# Fitting a nanobody to a bacterial four-helix bundle protein

The helical surface of this bacterial four-helix bundle protein posed a mixed chemical problem. Methionine and leucine side chains lay among acidic and basic ones, so a binder had to cover greasy patches while accommodating the charges beside them. Every structure and binding effect described here is a computational prediction, not a measurement.

Target: MDKPHKKLDVWKLSMELSRRIYHLTAGNPGEGKFGLVPQMRRAAVSVPSNLAKGAARSSDNEFRNFLSIARSSLSELDTQLDLSQQLGFITVESRSEVDGLLTRVDKMLYALYQLKKGIVPSK

Starting nanobody: QVQLQESGGGLVQAGGSLRLSCAASGSTSGIEFYDWDRQAPGKQRELVATIDSEGLALYADSVKGRFTISRDNAKNTVYLQMNSLKPEDTAVYYCNAGIPIRFGNGLNYWGQGTQVTVSS

Numbering runs sequentially along each chain and follows no antibody scheme. All mutations were in the nanobody, and each round was built on, and compared with, the best design so far.

## CDR1 and CDR2 along the target helix

Round 1, F33T, was predicted to be far worse. The binder's Phe33 had rested against target Thr103, Arg104 and Lys107, and the threonine variant could not be placed reliably. A broad ring probably covered the hydrocarbon stems of those basic residues better than a short side chain could.

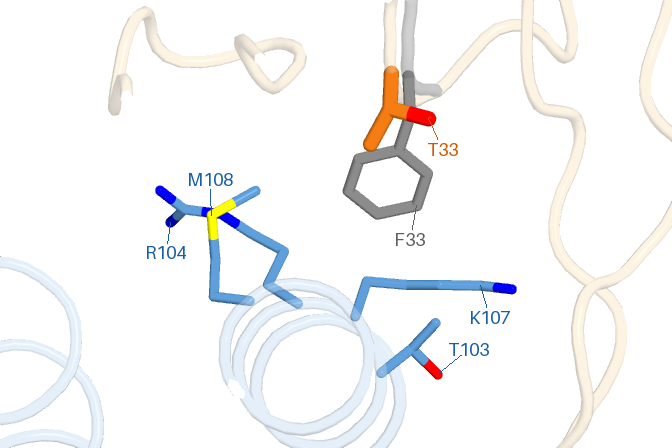
F33T near target Thr103, Arg104, Lys107 and Met108, with the old side chain gray, the new one orange and target residues blue. Here and below, any dashes link polar atoms that lie close in one sampled model; the description keeps to bonds found in a majority of the models.

In round 2, the modelled D52L variant was seemingly a much weaker binder. Leucine kept Asp52's contact with target Met108 but lost its salt bridge to target Arg104. The binder's Glu54 took up a bridge to that arginine, apparently without compensating.

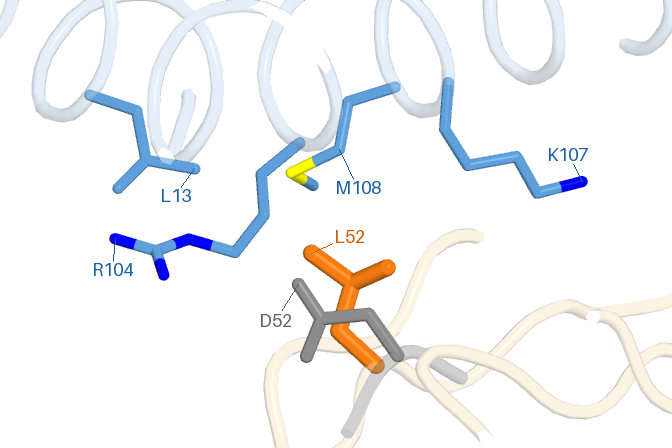
D52L near target Leu13, Arg104, Lys107 and Met108.

Round 3, L58W, brought a large predicted setback. The binder's Leu58 had nestled against target Met108 and Leu112, whereas tryptophan left the docking uncertain. Its ring may have been the wrong shape for this patch.

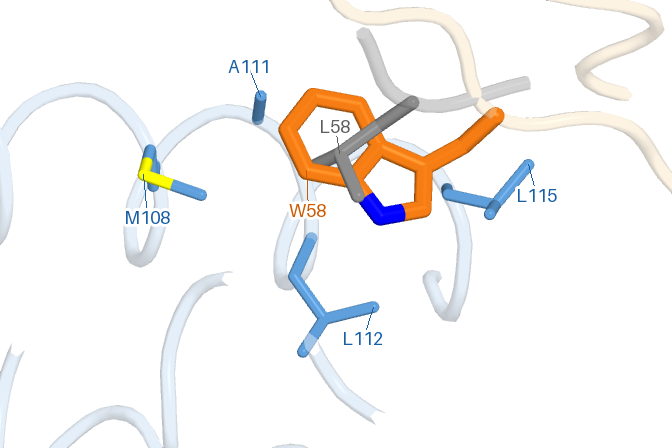
L58W near target Met108, Ala111, Leu112 and Leu115.

## CDR3 and the neighboring loops

For round 4, R102Y, the prediction was worse. The binder's Arg102 had formed a salt bridge with target Asp78, though close to the like charge of target Arg95. Tyrosine hydrogen-bonded to the target's Leu74 backbone and lay against its Leu74, Asp78, Leu102 and Asp106. Those contacts did not explain the decline.

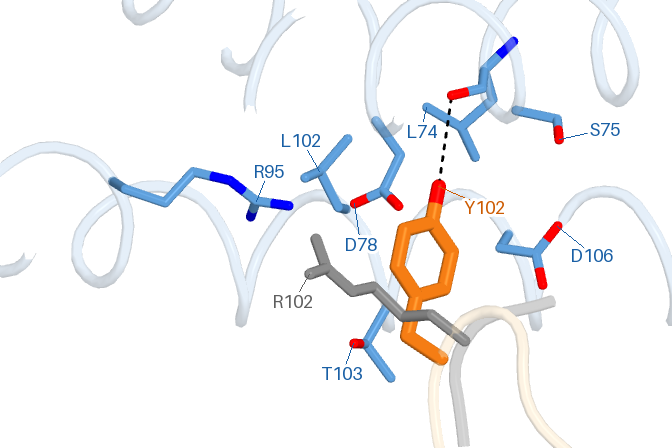
R102Y near target Leu74, Asp78, Arg95, Leu102 and Asp106.

In round 5, the modelled L58I variant appeared to bind more weakly. Isoleucine still touched target Met108 but exchanged Leu112 for Leu115. Since both replacements at position 58 fared poorly, leucine's shape seemed to matter beyond its hydrophobicity.

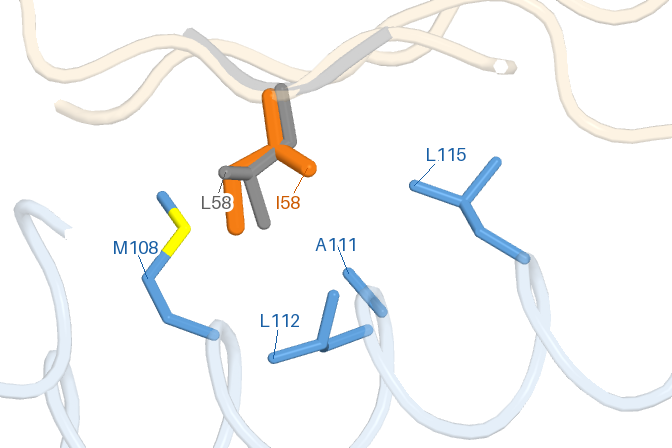
L58I near target Met108, Ala111, Leu112 and Leu115.

Round 6, L56E+F103Y, was a large predicted setback. The binder's Leu56 had touched target Asp9 and Met108, and its Phe103 had touched target Ser75 and Asp78. The variant had no dependable binding geometry. Glutamate near Asp9 could have caused repulsion, but neither mutation was tested alone.

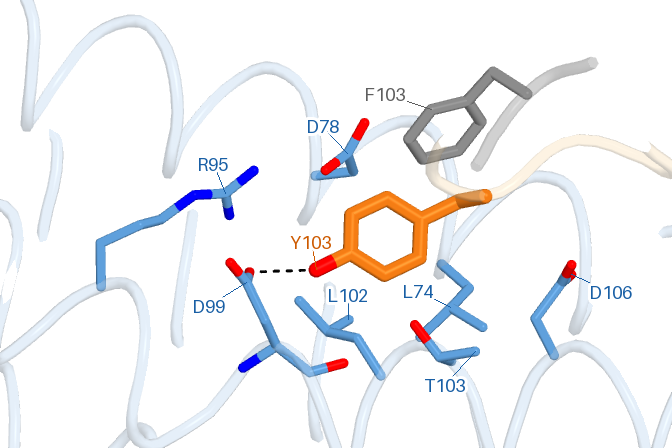
F103Y near target Leu74, Asp78, Leu102 and Asp106.

Round 7, F33E+D52W, was predicted to be far worse. It removed both the binder's ring beside target Arg104 and its salt bridge to that residue, and no convincing complex emerged. The mutations' separate effects remained unknown.

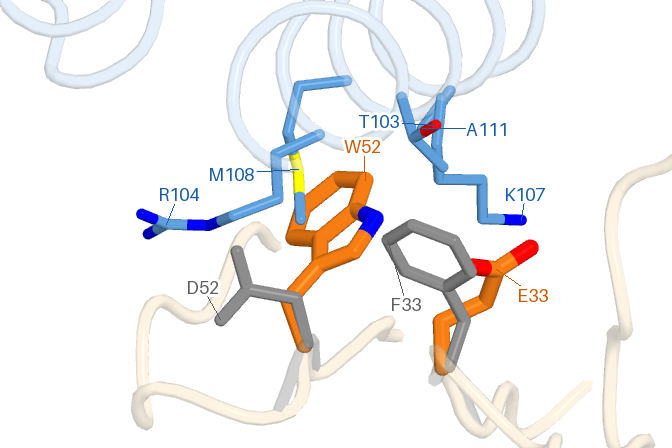
F33E+D52W laid onto the earlier design's pose, near target Thr103, Arg104, Lys107 and Met108.

In round 8, the modelled P100Q variant seemed about the same as a binder and was not kept. Pro100 had leaned on target Thr103, while glutamine found no lasting partner, suggesting that this contact contributed little.

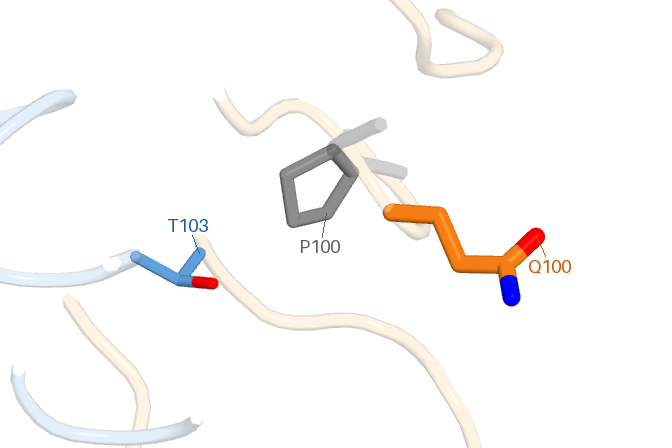
P100Q near target Thr103.

Round 9, T50Q, meant a large predicted setback. The binder's Thr50 had sat against target Met108, and with glutamine the complex became uncertain. A longer polar side chain may have crowded this spot.

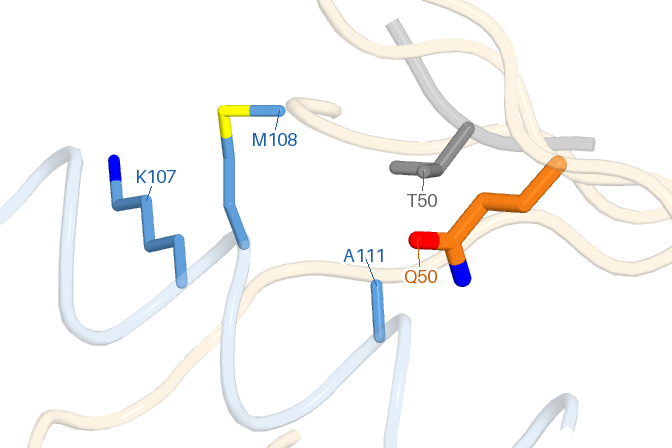
T50Q near target Lys107, Met108 and Ala111.

The prediction for round 10, R102T, was worse. Threonine gave up the salt bridge with target Asp78 and the proximity to target Arg95, and hydrogen-bonded to target Thr103 instead.

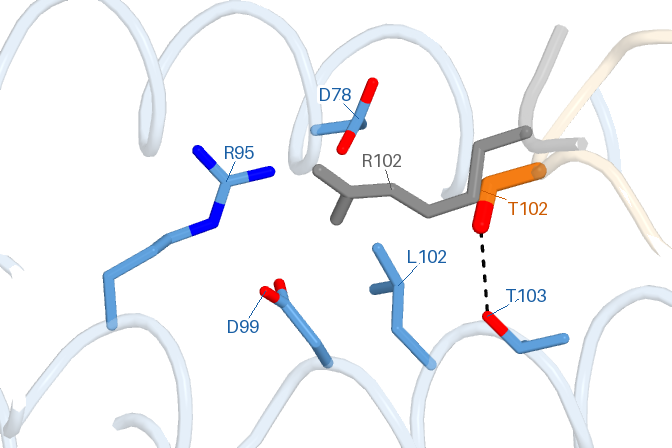
R102T near target Asp78, Arg95 and Thr103.

In round 11, the modelled R102S variant was seemingly a stronger binder and became the best design so far. Serine also abandoned the bridge to target Asp78, and made no persistent target contact. Relief from repulsion by target Arg95 could not be the whole reason, because tyrosine and threonine removed the charge too. The contacts left serine's advantage unexplained.

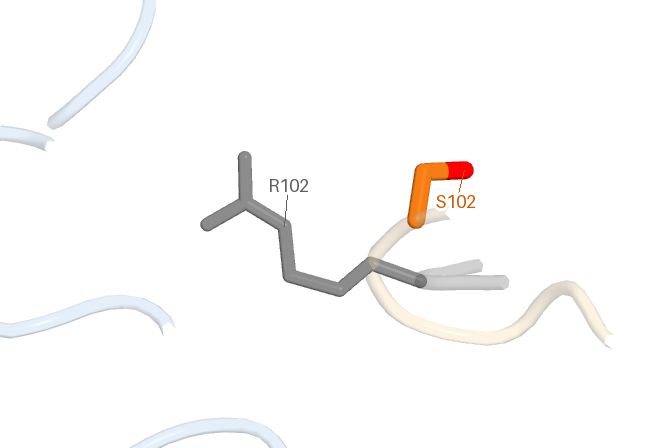
R102S, with the old binder laid onto the new pose and no target residue close enough to draw.

## Around target Lys107 and Arg104

Round 12, G98Q, gave a predicted improvement and was carried forward with R102S. The binder's Gly98 had made no stable contact, whereas glutamine hydrogen-bonded to target Lys107. Its amide plausibly supplied an acceptor that glycine could not. The binder's Phe33 also gained packing against target Arg104 and Met108.

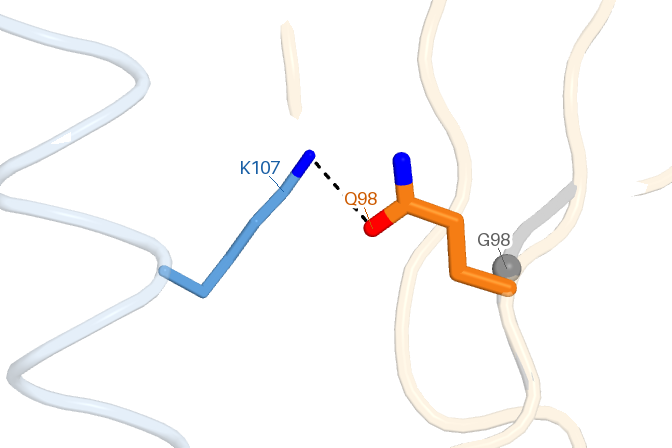
G98Q near target Lys107.

Round 13, F33Q+E54Y, was predicted to be far worse. Glutamine only grazed target Lys107, Met108 and Ala111, where Phe33 had covered Thr103, Arg104, Lys107 and Met108. Tyr54 touched target Arg104, as Glu54 had. The binder also lost Asp35's salt bridge to target Lys107 and Thr50's contact with target Met108. Losing the ring was a plausible cause, given F33T, but E54Y may have contributed.

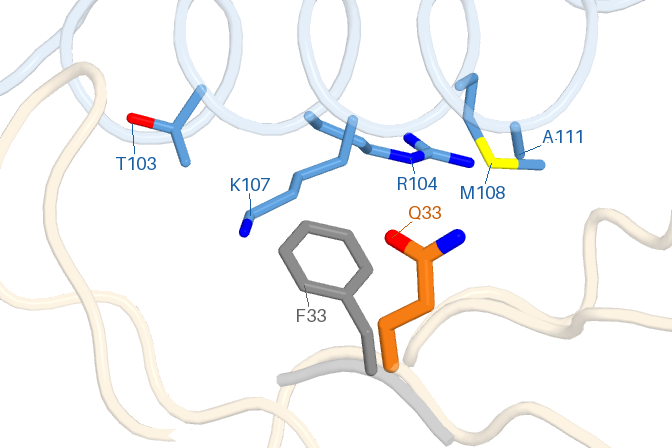
F33Q near target Thr103, Arg104, Lys107, Met108 and Ala111.

In round 14, the modelled D35Q variant looked like a weaker binder. Asp35's salt bridge with target Lys107 became a hydrogen bond, suggesting that a neutral amide could not stand in for the charge here.

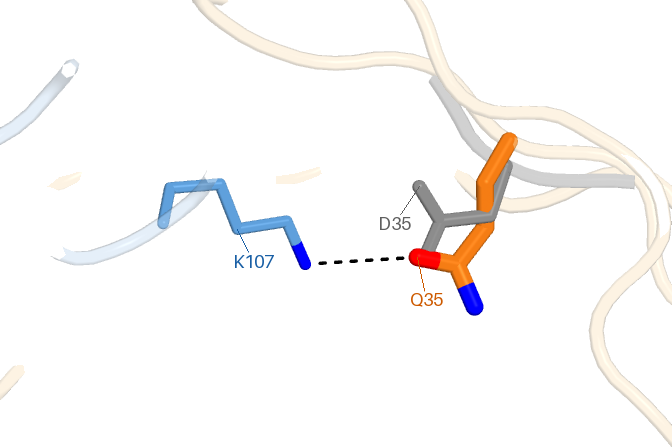
D35Q near target Lys107.

## The flanks of the interface

Round 15, A57P, was a large predicted setback. The binder's Ala57 had no regular target partner, and proline merely brushed target Asp9. However, the binder's Thr50 and Asp52 both lost contact with target Met108, so proline's rigid backbone may have distorted CDR2.

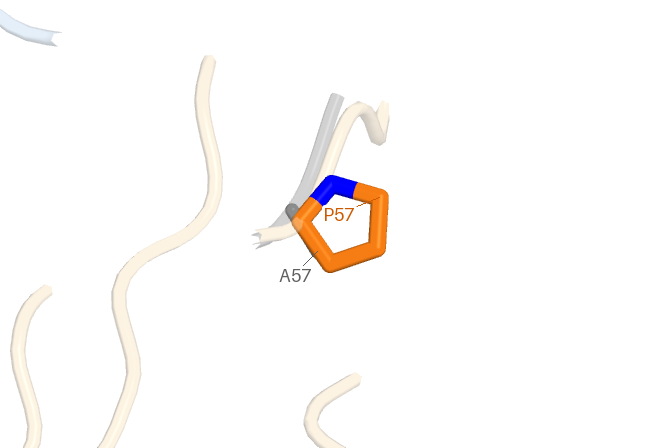
A57P, with no target residue close enough to draw.

Round 16, E32A+G104R, was predicted to be better, and both mutations were kept. Alanine dropped Glu32's faint contact with target Arg104. Where the binder's Gly104 had made no steady contact, arginine lay against target Asp106, formed a salt bridge with it and hydrogen-bonded to the backbone of target Arg71. These gains may have outweighed its closeness to Arg71's positive charge and the loss of Phe33 and Asp52 contacts with target Met108. Neither mutation could be credited alone.

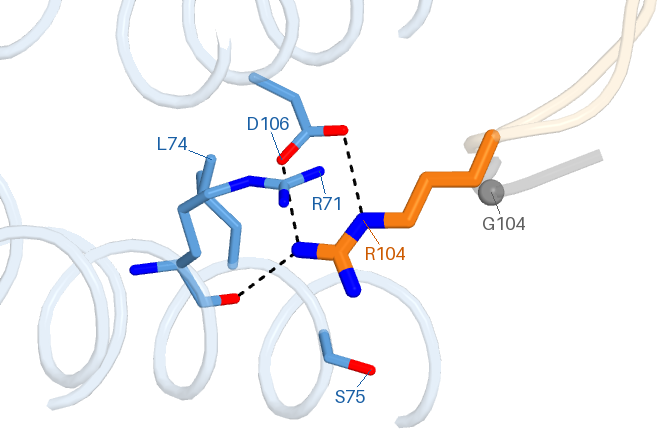
G104R near target Arg71, Leu74, Ser75 and Asp106.

In round 17, the modelled Y59I variant seemed essentially unchanged as a binder and was not kept. Tyr59 had skimmed target Leu115, and isoleucine skimmed that residue and target Lys6. The binder's Asp52 regained target Met108 and its Leu58 reached target Ala111, without evident benefit.

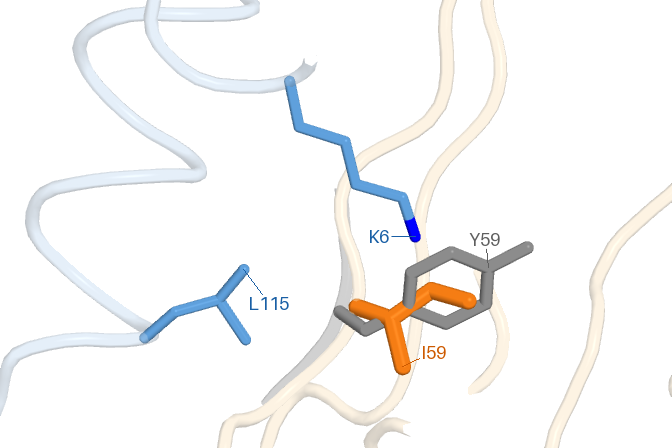
Y59I near target Lys6 and Leu115.

## What the predictions favor at this site

The best design overall, E32A+G98Q+R102S+G104R, was predicted to be far better than the start, with a confidently modelled interface.

Final nanobody: QVQLQESGGGLVQAGGSLRLSCAASGSTSGIAFYDWDRQAPGKQRELVATIDSEGLALYADSVKGRFTISRDNAKNTVYLQMNSLKPEDTAVYYCNAQIPISFRNGLNYWGQGTQVTVSS

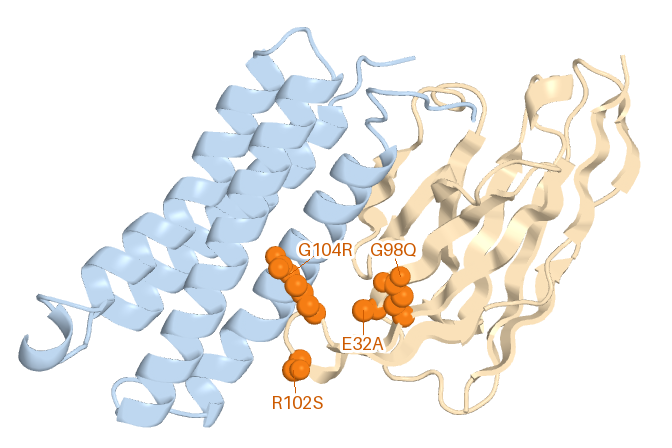
The whole final complex, with the target pale blue, the binder pale orange and side chains that differ from the start as orange spheres.

The predictions favored close-fitting cover over target Met108, Ala111 and Leu112, supplied by the binder's compact Thr50 and its Leu58, with Leu47 and Leu56 alongside. They also favored the ring of binder Phe33 across target Thr103, Arg104 and Lys107. Acidic side chains suited binder positions 35 and 52, facing target Lys107 and Arg104 respectively, while the binder's Gln98 offered Lys107 a further hydrogen bond.

In CDR3, serine was the preferred residue tried at 102. The binder's Phe103 covered the patch around target Leu74 and Leu102, and its Arg104 paired with target Asp106, though neither was tested alone. Binder positions 59 and 100 tolerated the substitutions tried.

The predictions argued against neutralizing binder Asp35 or Asp52, removing the ring at 33, lengthening 50, reshaping 58, placing proline at 57, or using tyrosine or threonine at 102.